# Substitutions in a minibinder against a bacterial Fe-S metabolism associated protein

The starting design is a 63-residue, three-helix minibinder that rests its first and third helices against a bacterial Fe-S metabolism associated domain-containing protein.

Target: MRSAHHSEIQDIVDDFELLGDWDQRYQYLVELGEQMAPMNPADKIDANRVMECMSTVHISARPIDGDADGRLEFDGDCDTAIIKGVVALLVELFSGKSRSEIADLDVDALFEGLKLEEHLSPNRHVGVYAIVNKMKQQAAAL

Starting design: RRERRRRRRLRFMERAFERKVGKGLTPEERERFERLIERMKSSDPKEQLEAFKEFFALVRAIQ

The two are predicted to dock like this:
Amino acid sequence: MRSAHHSEIQDIVDDFELLGDWDQRYQYLVELGEQMAPMNPADKIDANRVMECMSTVHISARPIDGDADGRLEFDGDCDTAIIKGVVALLVELFSGKSRSEIADLDVDALFEGLKLEEHLSPNRHVGVYAIVNKMKQQAAAL
Amino acid sequence: RRERRRRRRLRFMERAFERKVGKGLTPEERERFERLIERMKSSDPKEQLEAFKEFFALVRAIQ
């Protein structure tokens, strides 16, 4: 028995499934994005931009000061509502984790469970994976 | 993690309720939504799950 029903990714997928149809899932993502903490404007620089996205997406990462486990904190922003919701979800999922925990995150399982491929355009679907790759690259560089 | 999940669910339910207030809810419907939001504040994961499920079932049932 895997402990997937206690994993953070599985919790998110389970909640998504309980919402029912895509209209509610879409609204859930939009509202997660609206409630995301504002990103510091000083961090909205090209080095933090996910260039593969057609939307304007910025992500930044930093070590949590004094954290013995080397856990990281992420921030992000996006100028379109649905992708901002995906950013909010990823920022919440990645924050508070060490580099090794981040490397082990099964983001394919997340996106498959959310059924994003069925509901996002191919360009947006490529873009959300680019966001994940950026976040993992930032973690590895710290 | 359980606390973050509860907060996420609760916030979404509250926002969905705010949107439904302007759509002419009956007094009974309003009371049902309010009770479900209150149940989400329980520390019991089973109550949280049931309240979340029932809330969105009610949302779907109302037009």

Arginines along the binder's first helix pair with the target's Glu8, Asp11, Asp15, Glu31, Glu34 and Glu92. The binder's Phe12, Phe52 and Phe56 lie on a patch that includes the target's Leu18, Leu19 and Tyr28. All structures here are computed, and each reported effect rests on a model's rating of the interface, not on measurement. Each mutant is compared with the parent sequence, the best design up to that point.

## 1. Positions 8 and 12

This mutant changes arginine 8 to glutamine and phenylalanine 12 to lysine. Arg8 contacts the target's Tyr28, Leu32 and Glu92, and Phe12 lies against its Leu19, Gln27, Tyr28 and Glu31.

Predicted binding is about the same, and the parent stays. The binder adopts a different pose, with Gln8 making no lasting contact and Lys12 pairing with the target's Asp21. The new arrangement may offset the lost contacts.

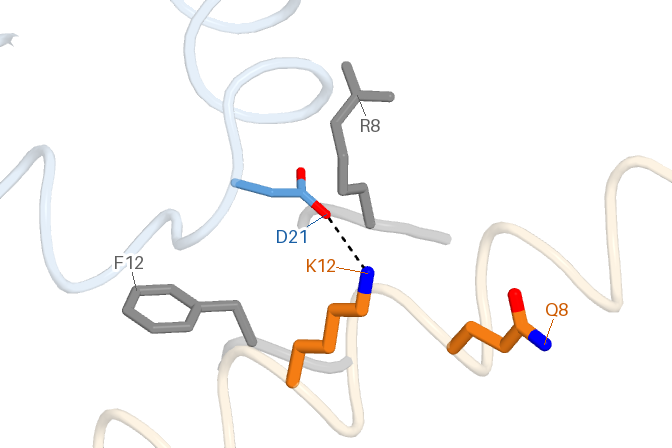
Phenylalanine 12 to lysine and arginine 8 to glutamine with target Asp21, showing old side chains in gray, new ones in orange and target residues in blue. Only one of the repeated predictions is pictured each time, with dashes for its possible hydrogen bonds; the description keeps to bonds found in a majority of the models.

## 2. Positions 4, 8 and 52

The substitutions are arginine 4 to histidine, arginine 8 to leucine and phenylalanine 52 to lysine. Both arginines pair with the target's Glu92, Arg4 also with Glu8, while Phe52 touches its Asp15 and Leu18.

By the model, this mutant is less likely to bind. It has no reliable placement, perhaps because salt bridges and aromatic packing are removed together.

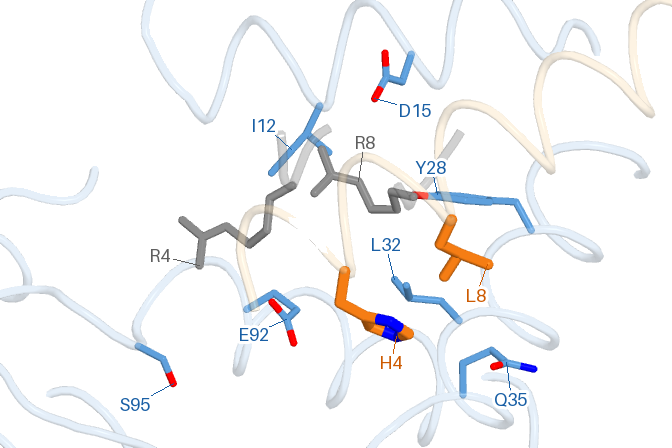
Arginine 8 to leucine and arginine 4 to histidine near target Tyr28, Leu32 and Glu92.

## 3. Positions 49 and 63

Here the changes are leucine 49 to lysine and glutamine 63 to arginine. Leu49 only grazes the target's Leu18, and the terminal Gln63 has no regular partner.

The pair is predicted to improve binding and enters the parent sequence. Lys49 now rests on the target's Leu18, while Arg63 stays free. The binder's Arg8 gains target Glu8 and Ile12, and its Phe56 gains Gln24. Lysine's long stem can cover a leucine while keeping its charge in water, though added positive charge at either position may also suit this acidic target.

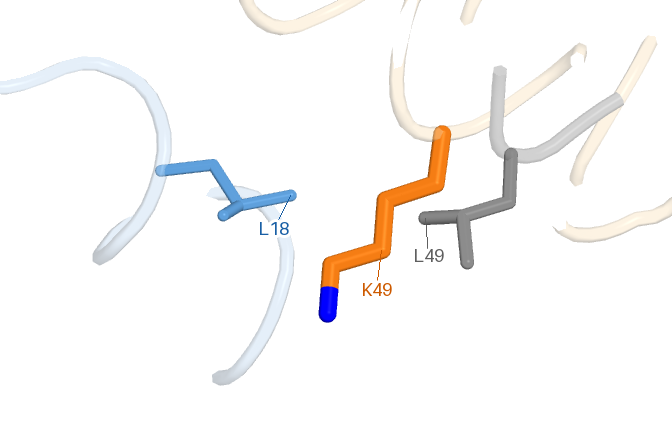
Leucine 49 to lysine beside target Leu18.

## 4. Positions 9, 15 and 56

This mutant combines arginine 9 to tyrosine, arginine 15 to lysine and phenylalanine 56 to serine. On the target, Arg9 pairs with Asp15, Arg15 pairs with Glu31 and Glu34, and Phe56 covers Leu19 and Gln24.

The model finds it far less likely to bind and cannot place it with confidence. Tyrosine lacks the charge for a salt bridge and serine is too small to cover a leucine, so either could contribute.

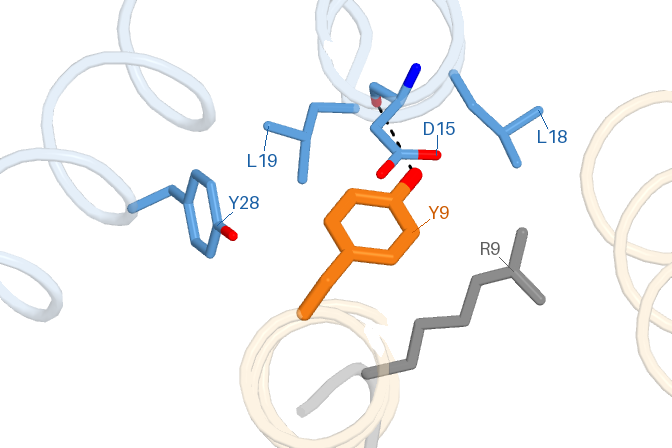
Arginine 9 to tyrosine near target Asp15, Leu19 and Tyr28.

## 5. Positions 8 and 11

The changes are arginine 8 to asparagine and arginine 11 to serine. Arg8 contacts the target's Glu8, Ile12 and Tyr28, and Arg11 leans on its Gln35.

Together they are predicted to impair binding severely, and no dependable pose emerges. Short, neutral side chains probably lack both the reach and the charge to hold this pose.

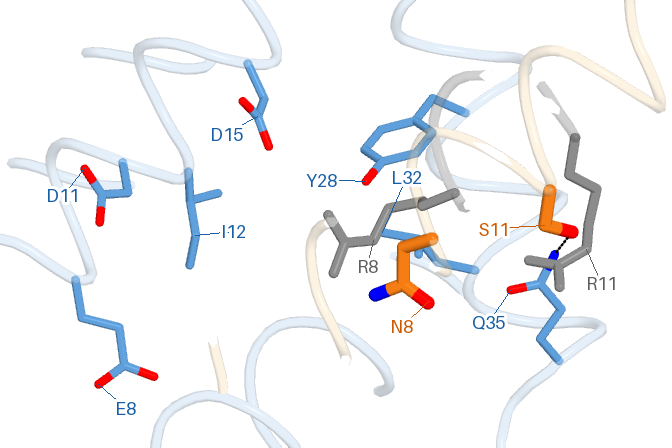
Arginine 8 to asparagine and arginine 11 to serine near target Glu8, Tyr28 and Gln35.

## 6. Positions 4 and 11

This mutant pairs arginine 4 to lysine with arginine 11 to serine. Arg4 forms a salt bridge with the target's Glu8, and Arg11 touches its Gln35.

Binding becomes less likely, by the model. Lys4 only brushes the target's Glu92 and Ser11 hardly reaches Gln35, while the binder's Arg8 swaps Glu8 for Glu92. Lysine keeps the charge but may miss arginine's broad hydrogen-bonding tip, although the serine could equally be responsible.

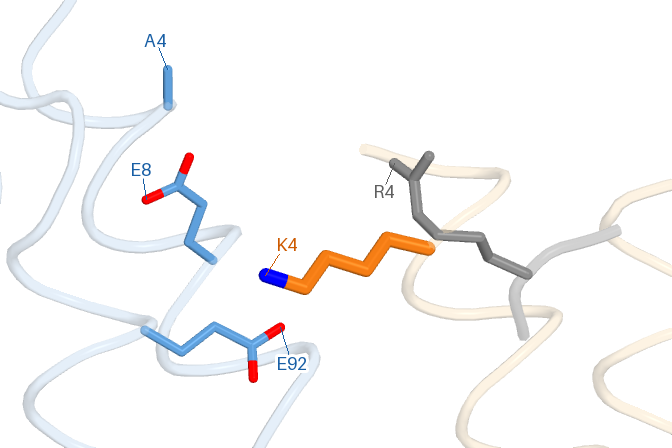
Arginine 4 to lysine near target Glu8 and Glu92.

## 7. Positions 9, 52 and 56

The substitutions are arginine 9 to valine, phenylalanine 52 to glutamine and phenylalanine 56 to tyrosine. Arg9 pairs with the target's Asp15, and the rings together cover its Asp15, Leu18, Leu19 and Gln24.

They are predicted to impair binding. In a shifted pose, Val9 meets the target's Asp15, Leu19 and Tyr28, but Gln52 keeps only Leu18 and Tyr56 just skims Gly20. The valine's packing apparently cannot replace the salt bridge and ring contacts.

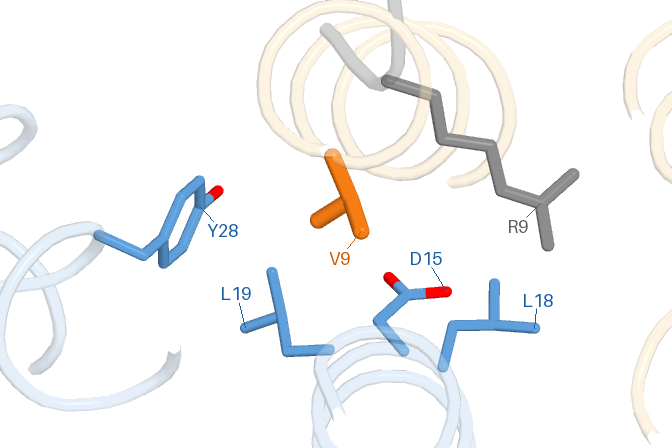
Arginine 9 to valine among target Asp15, Leu19 and Tyr28.

## 8. Positions 8, 19 and 33

This mutant carries arginine 8 to histidine, arginine 19 to glutamate and phenylalanine 33 to leucine. Arg8 contacts the target's Glu8, Ile12 and Tyr28, and Arg19 its Gln27 and Glu31. Phe33, in the second helix, lies outside the interface.

By the model, it is much less likely to bind, and its position is uncertain. Repulsion between the new Glu19 and the target's Glu31 is one plausible cause.

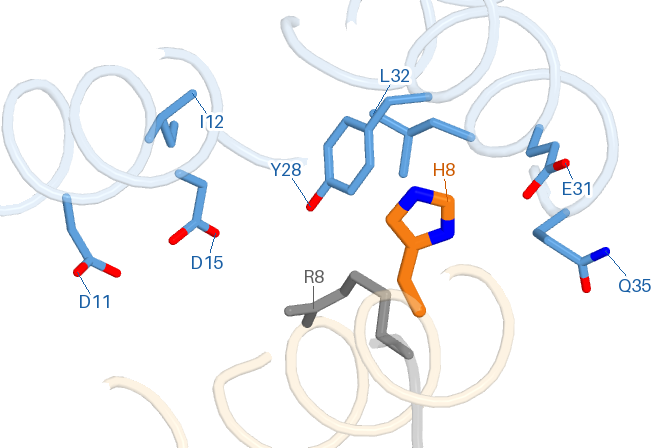
Arginine 8 to histidine near target Ile12, Asp15 and Tyr28.

## 9. Positions 5, 49 and 52

Here the changes are arginine 5 to glutamate, lysine 49 to glutamate and phenylalanine 52 to histidine. On the target, Arg5 bridges Asp11 and Asp15, Lys49 touches Leu18, and Phe52 covers Asp15, Leu18 and Leu19.

The combination is predicted to impair binding greatly, with no convincing pose. The acidic surface probably repels the glutamates, and histidine is a more polar cover for leucines.

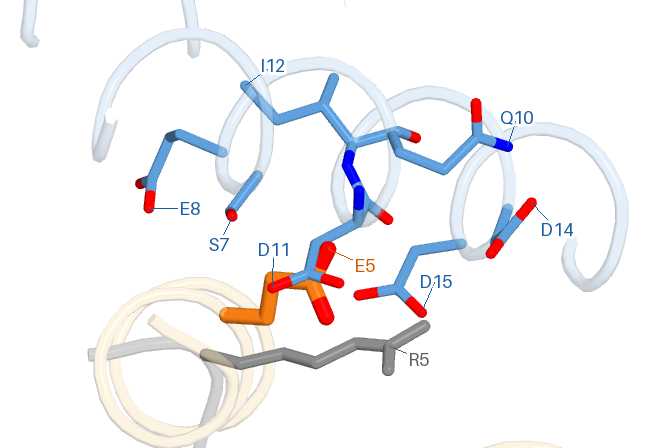
Arginine 5 to glutamate, overlaid on the parent's pose, near target Asp11 and Asp15.

## 10. Positions 1, 15 and 60

The substitutions are arginine 1 to phenylalanine, arginine 15 to lysine and arginine 60 to methionine. Arg1 contacts the target's Ser7 and Asp11, and Arg15 its Glu31 and Glu34. Arg60 touches the target's Asp21 and hydrogen-bonds to the Leu19 backbone.

This mutant is far more likely to bind, by the model, and becomes the parent sequence. The pose shifts, leaving Phe1 free, Lys15 against the target's Gln35, and Met60 on its Gln24 and Gln27. The binder's Arg4 now pairs with target Asp11, and its Arg8 with Asp15 and Glu92. Flexible, uncharged methionine may let the third helix settle against the glutamines, but the three substitutions are not separated here.

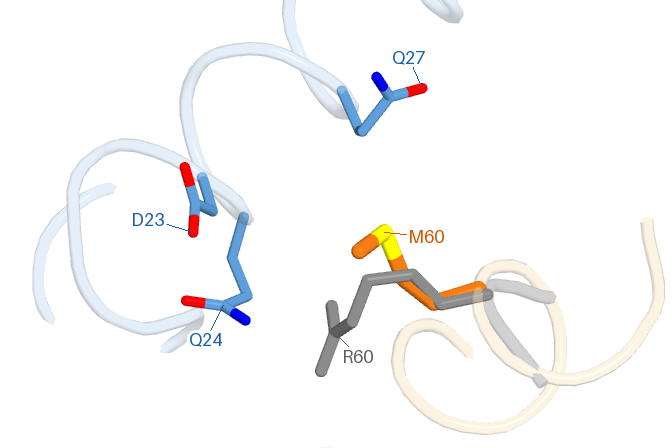
Arginine 60 to methionine beside target Asp23, Gln24 and Gln27.

## 11. Positions 8 and 11

The new parent receives arginine 8 to asparagine and arginine 11 to serine. Both arginines now pair with the target's Glu92, and Arg8 also with Asp15.

The model rates binding as much less likely. The binder shifts, Asn8 hydrogen-bonds to the target's Glu92, and Ser11 scarcely meets Gln35. The binder's Arg4 and Arg5 also lose their salt bridges to target Asp11, suggesting that the charge pairs support one another.

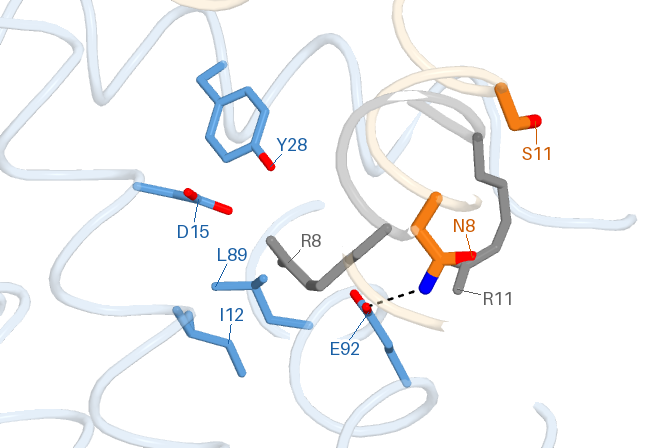
Arginine 8 to asparagine and arginine 11 to serine near target Asp15, Tyr28 and Glu92.

## 12. Positions 4, 42 and 60

This mutant has arginine 4 to lysine, serine 42 to threonine and methionine 60 to arginine. Arg4 pairs with the target's Asp11, Met60 rests on its Gln24 and Gln27, and Ser42 sits in a loop outside the interface.

These are predicted to impair binding sharply. Lys4 moves to the target's Glu92, Arg60 returns to the Leu19 backbone, and Thr42 stays free. The binder's Phe12 loses target Leu32 and Gln35, so the shifted pose may seat this ring less well.

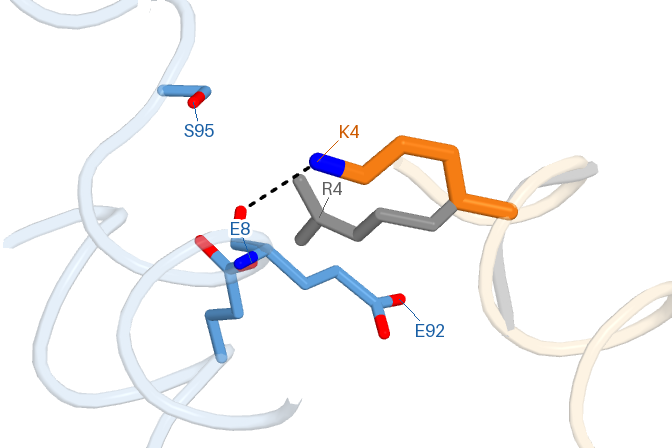
Arginine 4 to lysine near target Glu8, Glu92 and Ser95.

## 13. Positions 60 and 61

The changes are methionine 60 to arginine and alanine 61 to glutamate. Met60 lies on the target's Gln24 and Gln27, while Ala61 has no target partner.

The mutant is far less likely to bind, by the model. Arg60 again hydrogen-bonds to the target's Leu19 backbone, the pose shifts, and the binder's Phe12 loses target Leu32. Since Glu61 makes no lasting contact, position 60 is the likelier cause, though the added negative charge may matter.

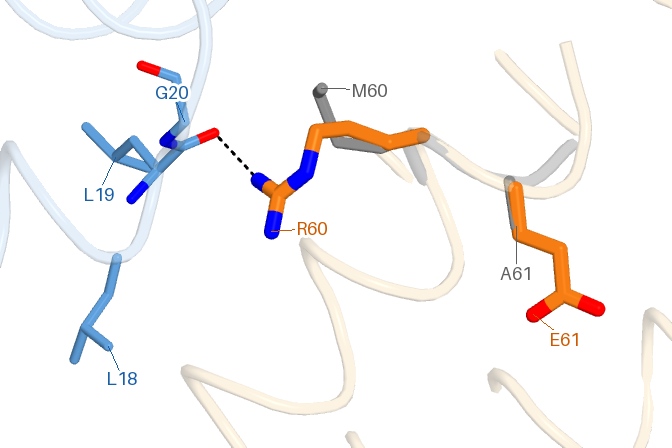
Methionine 60 to arginine and alanine 61 to glutamate near target Leu18, Leu19 and Gly20.

## 14. Positions 4 and 11

This mutant applies arginine 4 to lysine and arginine 11 to serine to the current parent, where the arginines pair with the target's Asp11 and Glu92, respectively.

Predicted binding falls steeply. Lys4 finds no stable partner, and Ser11 hydrogen-bonds to the target's Gln35. The penalty may exceed that in mutant 6 because Arg11 now also has a salt bridge to lose.

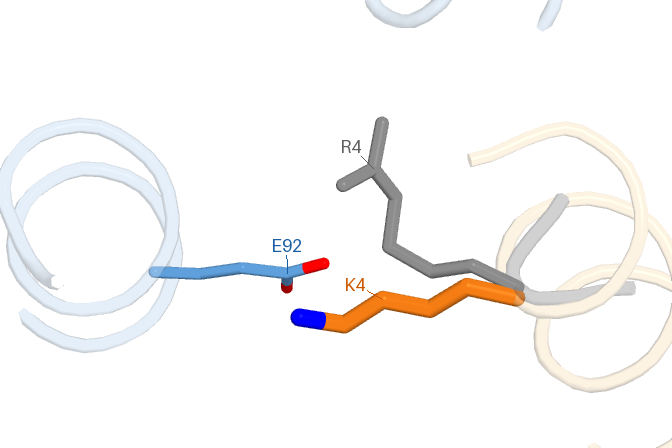
Arginine 4 to lysine near target Glu92.

## 15. Positions 4, 8 and 60

The substitutions are arginine 4 to lysine, arginine 8 to asparagine and methionine 60 to arginine. On the target, Arg4 holds Asp11, Arg8 holds Asp15 and Glu92, and Met60 touches Gln24 and Gln27.

They are predicted to impair binding heavily. The binder shifts, with Lys4 on the target's Glu92, Asn8 on Leu32, and Arg60 bonding to the backbone of Leu18 and Leu19. None of these contacts is a salt bridge, and the binder's Phe12 again loses target Leu32 and Gln35, which may explain the drop.

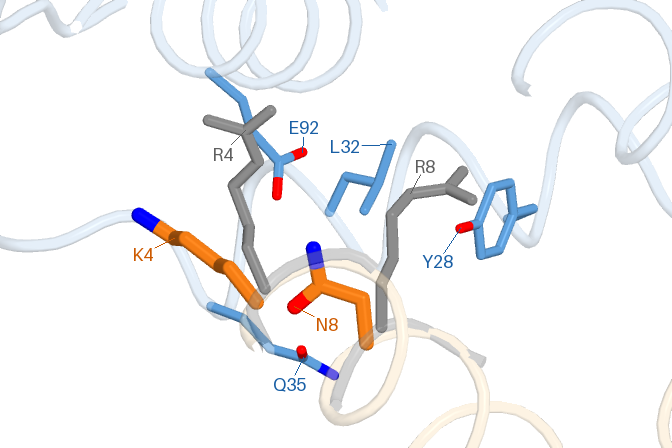
Arginine 8 to asparagine and arginine 4 to lysine near target Tyr28, Leu32 and Glu92.

## 16. Positions 40 and 50

Here the changes are methionine 40 to valine in the second helix and glutamate 50 to leucine in the third. Neither original residue regularly touches the target.

By the model, binding is far less likely, and no trustworthy pose is found. The contacts do not explain this, though the binder's own fold may be disturbed.

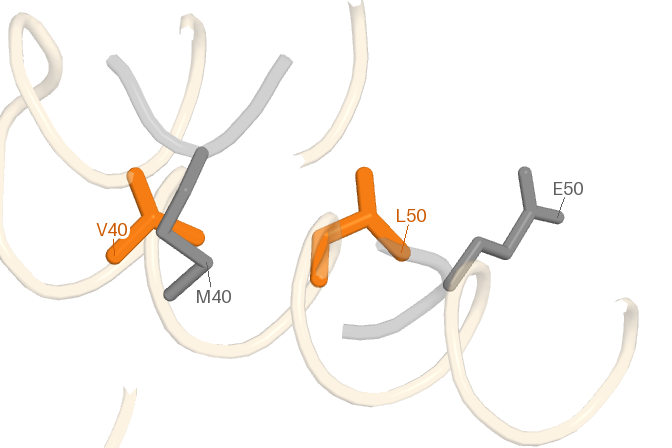
Methionine 40 to valine and glutamate 50 to leucine, with no target residue close enough to draw.

## 17. Positions 8, 16 and 62

This mutant combines arginine 8 to histidine, alanine 16 to threonine and isoleucine 62 to leucine. Arg8 bridges the target's Asp15 and Glu92, Ala16 sits against its Glu31, and Ile62 is outside the interface.

The set is predicted to impair binding substantially. In a shifted pose, His8 touches the target's Leu32 and hydrogen-bonds to Glu92, while Thr16 and Leu62 have no partner. Mostly neutral histidine probably cannot replace the salt bridges, and threonine may be too bulky for alanine's place.

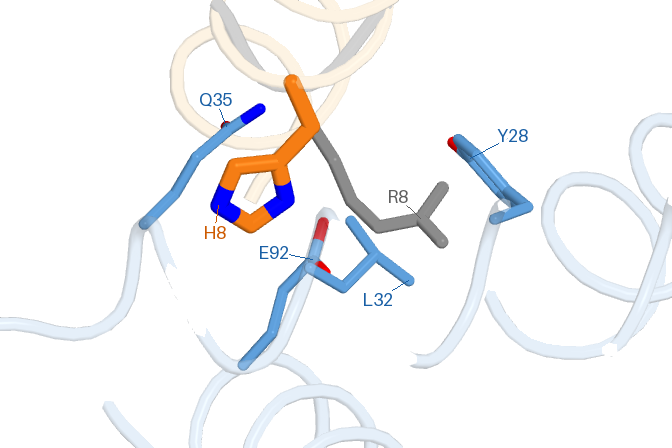
Arginine 8 to histidine near target Tyr28, Leu32 and Glu92.

## 18. Positions 27 and 60

The changes are proline 27 to glycine and methionine 60 to arginine. Pro27, in the second helix, makes no lasting target contact, and Met60 rests on the target's Gln24 and Gln27.

The model judges this mutant much less likely to bind and leaves its pose unresolved. Glycine may loosen the helix, but every return to Arg60 accompanies a large predicted loss, which points toward position 60 without isolating it.

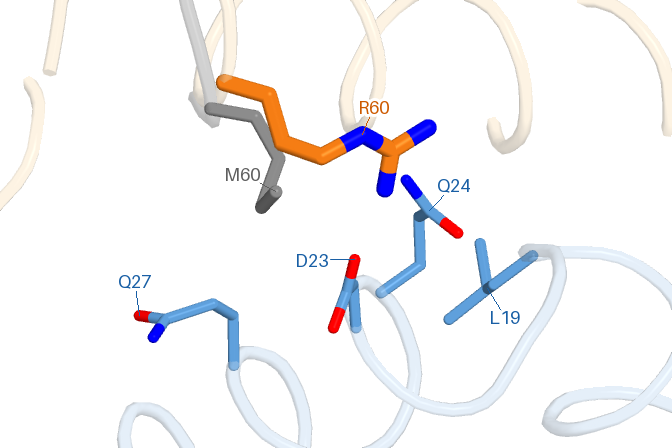
Methionine 60 to arginine, overlaid on the parent's pose, near target Leu19, Gln24 and Gln27.

## The best design and what the target favors

Mutant 10 is the best design, with a confidently modelled interface, and is far more likely to bind than the starting design, by the model. It carries Lys49 and Arg63 from mutant 3, together with Phe1, Lys15 and Met60.

Final design: FRERRRRRRLRFMEKAFERKVGKGLTPEERERFERLIERMKSSDPKEQKEAFKEFFALVMAIR

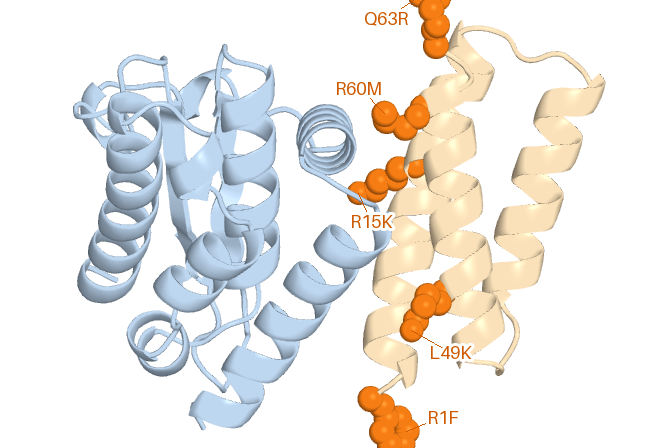
The final complex, with the target in pale blue, the binder in pale orange and side chains that differ from the start as orange spheres.

The predictions favor long, positive side chains along the first helix. Arginines at binder positions 4, 5, 8, 9 and 11 engage the target's Asp11, Asp15 and Glu92, and Arg19 engages its Glu31 and Glu34.

Beside these charges, the favored design packs nonpolar side chains. The binder's Phe12 lies on target Tyr28, Glu31, Leu32 and Gln35, with the small Ala16 against Glu31. Its Phe52 and Phe56 cover target Leu19 and Tyr28, Lys49 and Lys53 flank target Leu18, and Met60 rests on target Gln24 and Gln27.

The predictions generally argue against shortening the interface arginines or reversing their charge, putting polar residues at 52 or 56, and restoring arginine at 60. Even positions outside the interface, such as 40 and 50, are not necessarily free to change. Because every mutant combines substitutions, these preferences are firmer as a pattern than at any single position.